# Nanobody mutants against a bacterial Ryr domain-containing protein

The target was a bacterial ryanodine receptor Ryr domain-containing protein.

Target sequence: MKESKQTYIPSPMDLSSVELPESLIELSEMIAKNVHEVWSKSRMDEGWTYGPERDDIHKKHPCLVPYEDLPEGEKEYDRNTALNTIKLVKHLGYKIEKGK

Starting nanobody, numbered sequentially along the chain: QVQLQESGGGLVQAGGSLRLSCTTSGFTSSIQPVSWFRQAPGEEREFVGAIFFVTRATYYADSVKGRFTISRDNAKNTFYLQMNSLKTEDTAVYYCAAGNGEKWLIDKPEGGAYWGQGTQVTVSS

A model of the two together, with the target as the first chain:
């Protein structure tokens, strides 16, 4: 039997060599906080609430706290997302400047 | 499909060093963190350390901080656990694990979406 479609193979850009100045690293922290807020809002809109242990049956998640209350390792999930996006913007040749 | 395979375990004298390797396949930058856990007989899996790819941040359990170092070789899809100044209490099966990028407590094994088979490290006195 012949397959009718090829399997999708993702090919993300390699951003490992992209370096960012310190000013964009500070920006990445602000973006990371907002990534957390969006994720938390989505979870809570679906009925999730804080619990000290993850419980998919009762929809409890230990990271449903303010960003500032997350342990540093847990903030790293949001920083990873933010930094990858900023690196992509710079890799594609755009400049990022703070307006007045 | 993400697959992980540990290697480099063995027998070593206390005070010695070992380097464990975790070779990955099907791995992308969105499948992180990569973590090391260990399990001694009769105990629960214990967090050793983790690395995030984009930020390059590393995190370690207090019991191994200063002695163990996690690193990555992007060209080889390989992660390393360098273990120095080994103690008999470091004796365990060592596992590498990968998260799926979903937020979780990094020091809990429930956040590991993919796991290797483990490699035995035995530290003799």
């Amino acid at each position: 039997m012949k397959e009718s479609k090829q399997t999708y193979i993702p090919s993300p850009m390699d951003l490992s060599s992209v370096e960012l100045p310190e000013s964009l690293i500070e920006l990445s922290e602000m973006i990371a906080k907002n990534v957390h807020e969006v994720w938390s809002k989505s979870r809570m809109d679906e009925g999730w609430t804080y619990g000290p242990e993850r419980d998919d049956i009762h929809k409890k998640h230990p990271c449903l706290v303010p960003y500032e209350d997350l342990p540093e390792g847990e903030k790293e999930y949001d920083r990873n997302t933010a930094l990858n996006t900023i690196k992509l913007v710079k890799h594609l040749g755009y400049k990022i400047e703070k307006g007045k | 499909q993400v697959q992980l395979q540990e290697s480099g375990g063995g027998l070593v004298q206390a005070g010695g060093s070992l380097r464990l390797s975790c070779t990955t396949s099907g791995f992308t930058s969105s499948i992180q963190p990569v973590s090391w856990f260990r399990q001694a007989p009769g105990e629960e899996r214990e967090f050793v350390g983790a690395i995030f790819f984009v930020t390059r941040a590393t995190y370690y359990a207090d019991s191994v901080k200063g002695r163990f170092t996690i690193s990555r070789d992007n060209a080889k899809n390989t992660f390393y656990l360098q273990m120095n100044s080994l103690k008999t209490e470091d004796t365990a099966v060592y596992y590498c694990a990968a998260g799926n990028g979903e937020k979780w407590l990094i020091d809990k094994p429930e956040g590991g979406a993919y796991w290797g088979q483990g490699t035995q490290v035995t530290v003799s006195s």

All structures and binding outcomes here were computed, not measured.

## Phe52Tyr/Val54Glu/Thr55Val

The first mutant, Phe52Tyr/Val54Glu/Thr55Val in CDR2, reduced predicted binding. In the parent, these residues lay along a target helix from Glu76 to Asn84, with Thr55 hydrogen-bonded to target Glu76. The mutant could not be placed reliably, so we cannot say which change hurt.

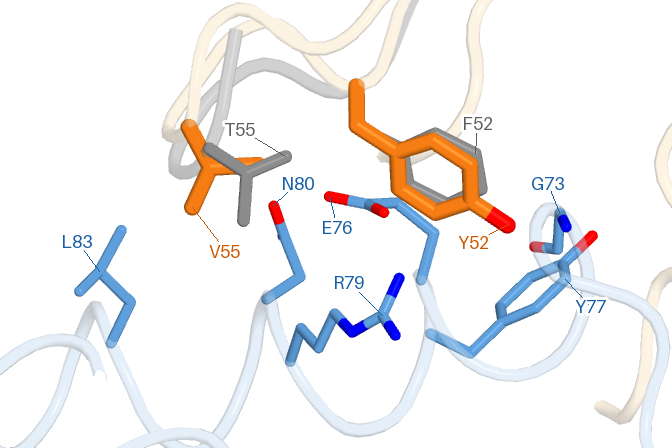
Phe52Tyr and Thr55Val laid onto the parent's pose near target Glu76, Tyr77 and Asn80, with old side chains gray, new ones orange and target residues blue. Dashes in these pictures mark polar contacts in a single prediction; a bond that most other predictions lack is treated as absent in the text.

## Thr55Tyr

Thr55Tyr alone was also predicted to weaken binding. Threonine had fitted against target Glu76, Arg79 and Leu83. A bulky ring may not have suited that spot, though the mutant's pose was too uncertain to tell.

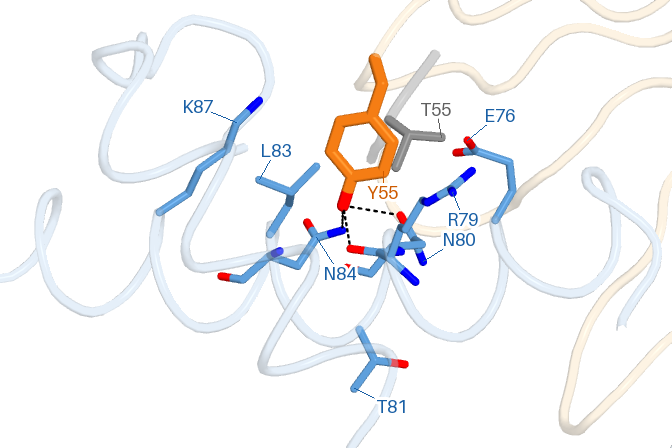
Thr55Tyr beside target Glu76, Arg79, Asn80 and Leu83.

## Lys103Asp/Trp104Lys

In CDR3, Lys103Asp/Trp104Lys greatly improved predicted binding and became the parent. Look at the charges. Lys103 had formed a salt bridge with target Asp78. Now Lys104 took over that bridge, packed against target Cys63 and Tyr77, and hydrogen-bonded to His36, while Asp103 paired with target Arg43 and Arg54. Binder Leu105 picked up the tryptophan's contacts with target Arg54 and His61. The pair probably worked by matching both the acidic and basic sides of this site.

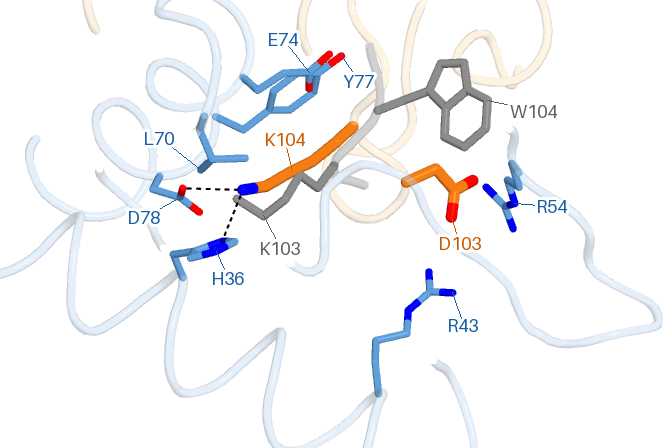
Lys103Asp/Trp104Lys among target His36, Arg43, Arg54, Tyr77 and Asp78.

## Asp103Ser

With Asp103Ser, predicted affinity was lower. Serine only grazed target Tyr77, and the salt bridges to target Arg43 and Arg54 disappeared, suggesting that the negative charge mattered.

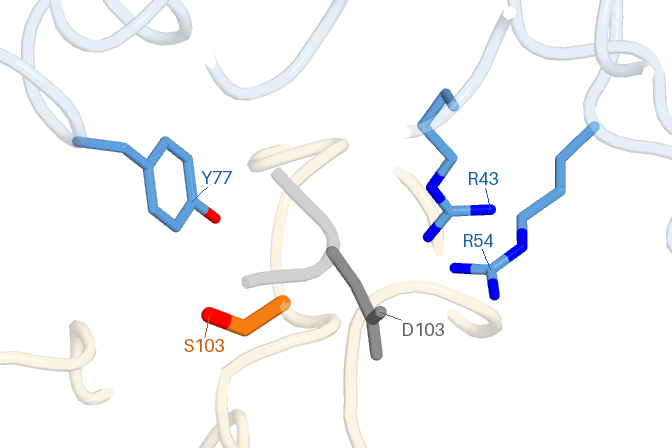
Asp103Ser with target Arg43, Arg54 and Tyr77.

## Phe53Thr

The calculation favored Phe53Thr in CDR2, and it was carried forward. Phenylalanine had hardly reached target Asn80, whereas threonine hydrogen-bonded to it through the backbone. Binder Gln32 also gained contacts with target Tyr77 and Thr81, so the smaller residue may have let neighboring loops settle against the helix.

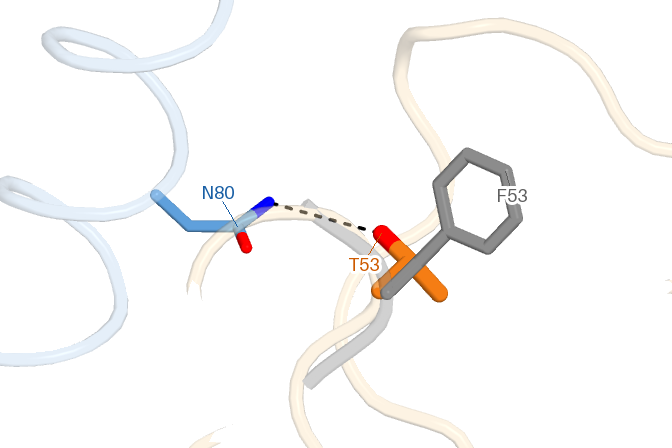
Phe53Thr next to target Asn80.

## Ser29Gly

Ser29Gly in CDR1 was expected to give a weaker binder. Serine had merely brushed target Asn84, and glycine made no lasting contact. Elsewhere, the binder's framework Lys76 stopped packing against target Ser16. Extra loop flexibility was a possible cause, but the local contacts explained little.

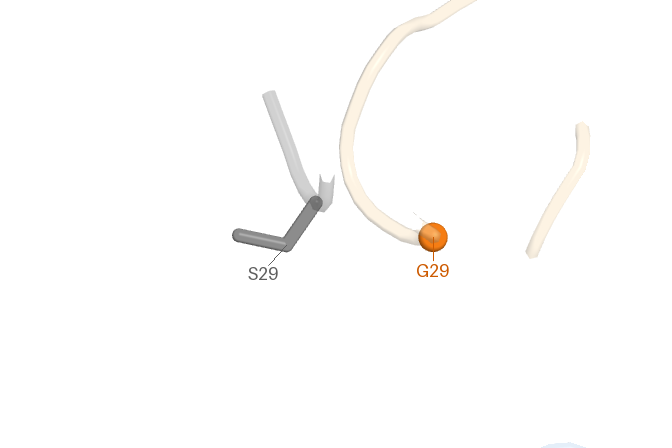
Ser29Gly with the parent laid onto the mutant's pose and no target residue near enough to draw.

## Lys104Val

Lys104Val sharply reduced predicted binding. Valine still touched target Tyr77 but gave up the Asp78 salt bridge, the His36 hydrogen bond and the Cys63 packing. This site seemed to need both reach and positive charge.

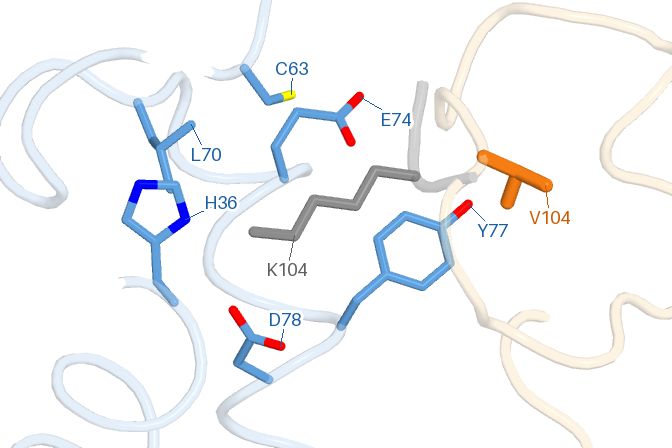
Lys104Val among target His36, Cys63, Tyr77 and Asp78.

## Pro33Val/Tyr59Phe/Leu105Asn

Pro33Val/Tyr59Phe/Leu105Asn, spanning all three CDRs, was strongly disfavored by the calculation. Val33 retained proline's contact with target Tyr77. Phe59 kept its packing but, lacking a hydroxyl, lost the hydrogen bonds to target Glu76 and the Glu72 backbone. Asn105 lost leucine's packing against target Arg54, His61 and Pro62. Either loss could have contributed.

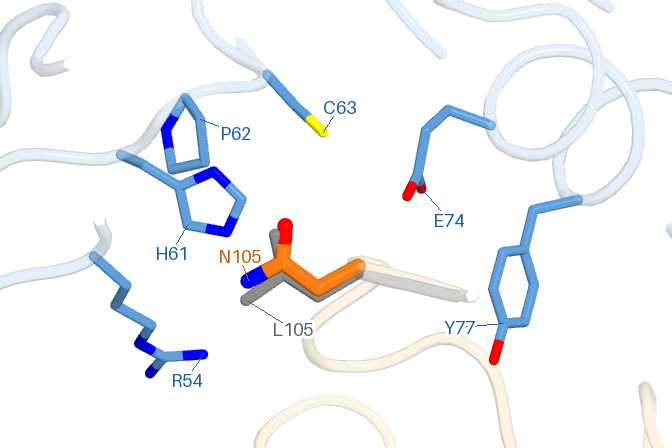
Leu105Asn with target Arg54, His61, Pro62 and Glu74.

## Lys104Arg

Lys104Arg lowered predicted affinity. Arginine preserved the salt bridge to target Asp78, yet the hydrogen bonds to target His36 and Tyr77 were gone. Charge alone apparently was not enough, and the slimmer lysine may have fitted better.

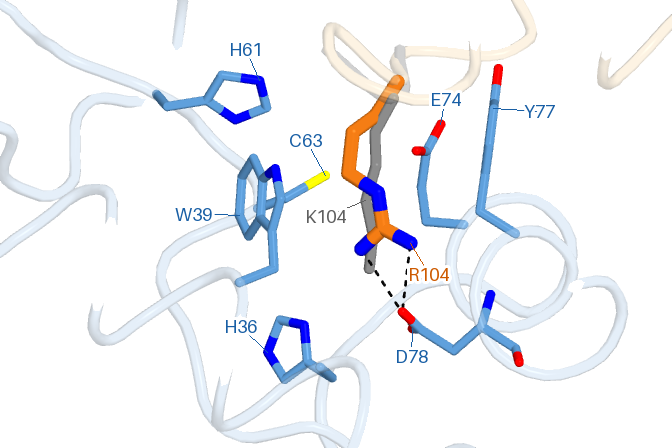
Lys104Arg among target His36, Trp39, Tyr77 and Asp78.

## Pro33Ala/Ile106Val/Glu110Asn

Pro33Ala/Ile106Val/Glu110Asn was predicted to strengthen binding and became the parent. The smaller Ala33 and Val106 both stayed against target Tyr77, although position 106 lost its backbone hydrogen bond to that residue. Where Glu110 had scarcely met target Arg54, Asn110 packed against it and bonded to it through the backbone. That may have helped, but no mutant isolated it.

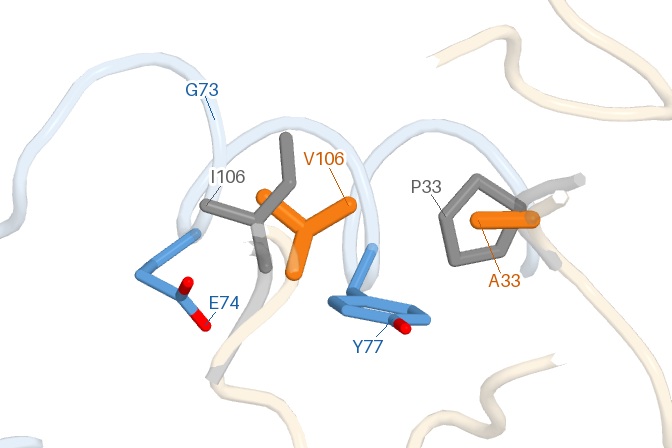
Ile106Val and Pro33Ala near target Gly73, Glu74 and Tyr77.

## Gly101Arg

Predicted binding was reduced by Gly101Arg in CDR3. Glycine had only skimmed target Trp39 and Tyr77, while arginine packed against target Val35 and Tyr77 and hydrogen-bonded to Thr81. Those added contacts did not explain the result. Perhaps accommodating a long, charged side chain cost more than it returned.

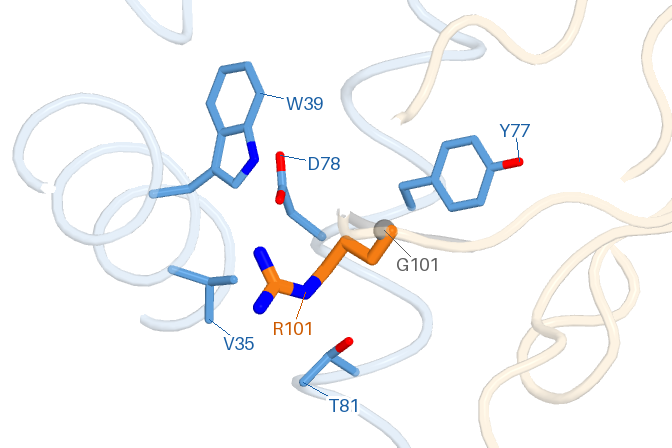
Gly101Arg with target Val35, Trp39, Tyr77 and Thr81.

## Val54Gln/Gly99Leu/Asp103Gln

The Val54Gln/Gly99Leu/Asp103Gln mutant was expected to be a much weaker binder. Binder Gln54 added hydrogen bonds to target Asn84 and Lys87, and Leu99 in CDR3 settled against target Tyr77. Gln103, however, traded the salt bridges to target Arg43 and Arg54 for a hydrogen bond to Arg43. As with Asp103Ser, the lost charge was a plausible cause, though the other mutations may have shared the blame.

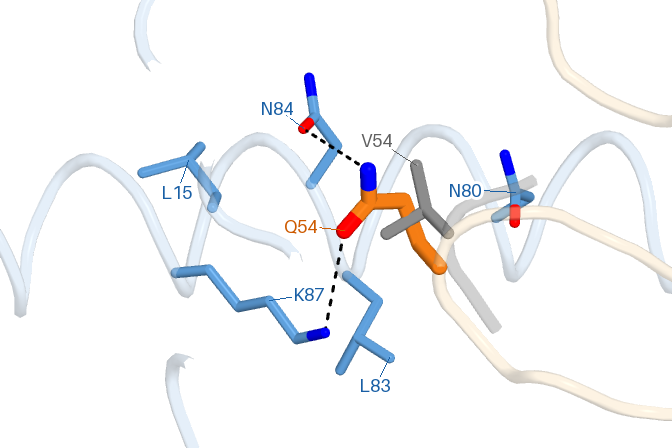
Val54Gln beside target Asn80, Leu83, Asn84 and Lys87.

## Thr55Met/Tyr59Leu

Predicted affinity was far lower for Thr55Met/Tyr59Leu. Met55 kept only the contact with target Leu83, and Leu59 hardly reached target Gly73. Both parent residues had offered hydroxyl groups to target Glu76, which these nonpolar replacements could not do.

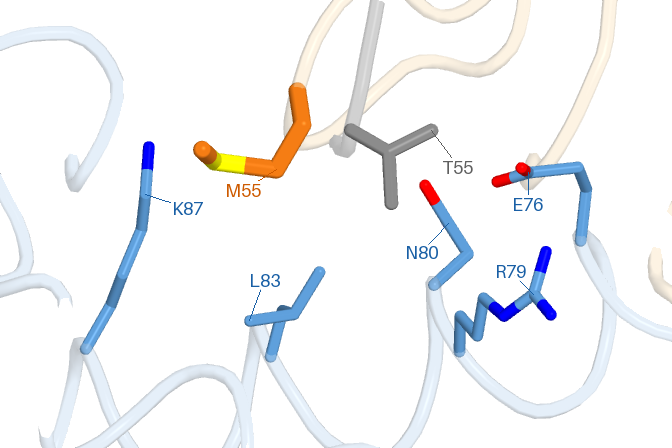
Thr55Met with target Glu76, Arg79, Asn80 and Leu83.

## Glu102Val

Glu102Val in CDR3 was predicted to weaken binding substantially. The glutamate's backbone had hydrogen-bonded to target Trp39 and Arg43, whereas valine made only glancing contact. Why would a side chain affect backbone bonds? Branched valine may have reshaped the loop, and it also removed a negative charge near target Arg43.

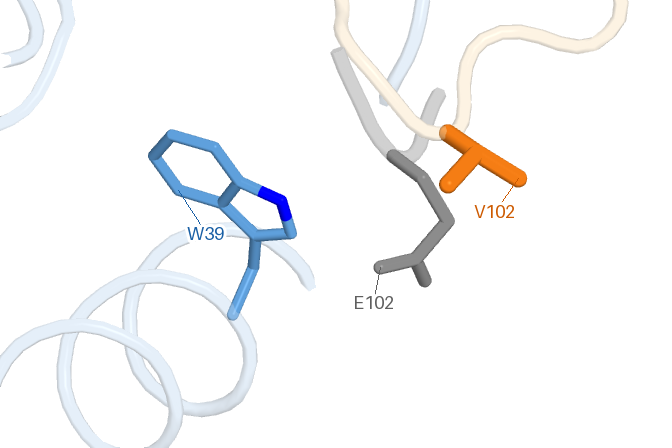
Glu102Val next to target Trp39.

## Ala33Val/Asp103Gly/Lys104Arg

The calculation heavily disfavored Ala33Val/Asp103Gly/Lys104Arg. Val33 still rested on target Tyr77, but Gly103 lost the salt bridges to target Arg43 and Arg54. Arg104 held on to target Tyr77 and Asp78 while losing Trp39, Cys63 and Glu74. This agreed with the single mutants at 103 and 104, without showing each mutation's share.

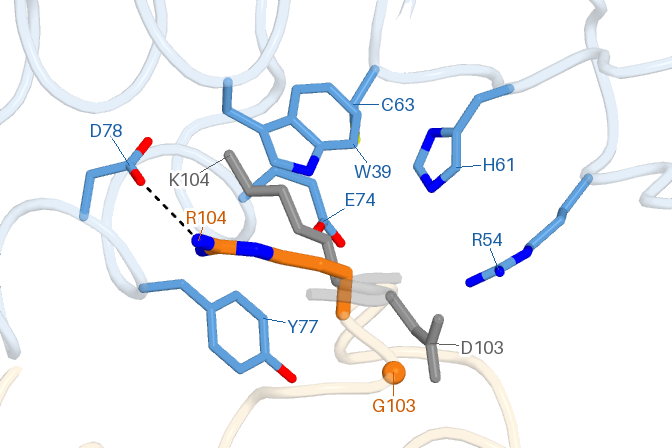
Lys104Arg and Asp103Gly among target Trp39, Arg54, Tyr77 and Asp78.

## Gly101Lys

Gly101Lys greatly reduced predicted binding. Like glycine, lysine only brushed target Trp39 and Tyr77, and it approached target Asp78 without forming a salt bridge. Binder Lys76 also lost its bonds to target Asp14 and Ser16. As with arginine, a long, positive side chain seemed poorly suited here.

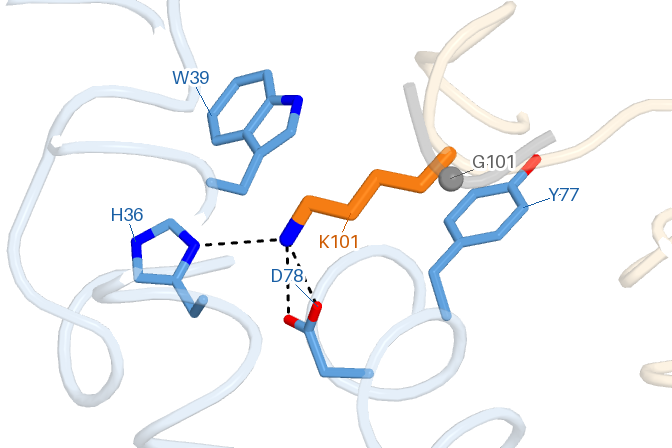
Gly101Lys near target His36, Trp39, Tyr77 and Asp78.

## Pro33Ala/Phe53Thr/Lys103Asp/Trp104Lys/Ile106Val/Glu110Asn

The best design carried these six mutations, and its predicted affinity was far higher than that of the starting nanobody. Its interface was modelled with confidence.

Final sequence: QVQLQESGGGLVQAGGSLRLSCTTSGFTSSIQAVSWFRQAPGEEREFVGAIFTVTRATYYADSVKGRFTISRDNAKNTFYLQMNSLKTEDTAVYYCAAGNGEDKLVDKPNGGAYWGQGTQVTVSS

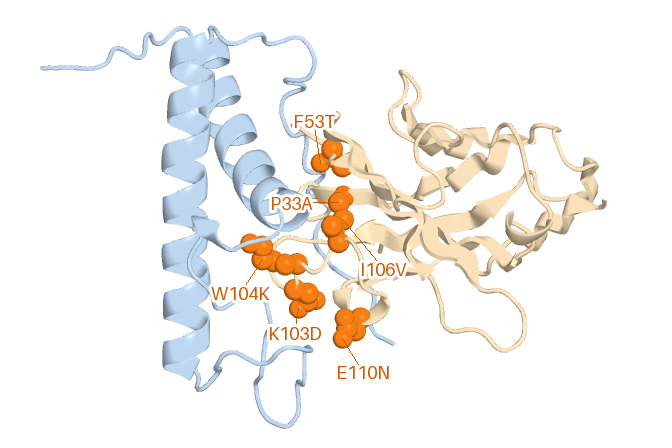
The final complex, with the target pale blue, the binder pale orange and side chains that differ from the start as orange spheres.

So what did this target want? In CDR3, the predictions favored aspartate at 103, facing target Arg43 and Arg54, and lysine at 104, reaching target Asp78. Around that pair, they preferred glycine at 101, glutamate at 102 and, on less direct evidence, leucine at 105 against the target loop at His61 and Pro62.

In CDR2, they favored a small, polar threonine at 53 beside target Asn80, and the hydroxyl-bearing Thr55 and Tyr59 toward target Glu76, although position 59 was only changed in combination. Binder Phe52 and Val54 supplied nonpolar packing along the same helix.

The changes to avoid, by these predictions, were bulky or nonpolar residues at 55, long positive side chains at 101, loss of charge at 102 through 104, arginine at 104 and glycine at 29.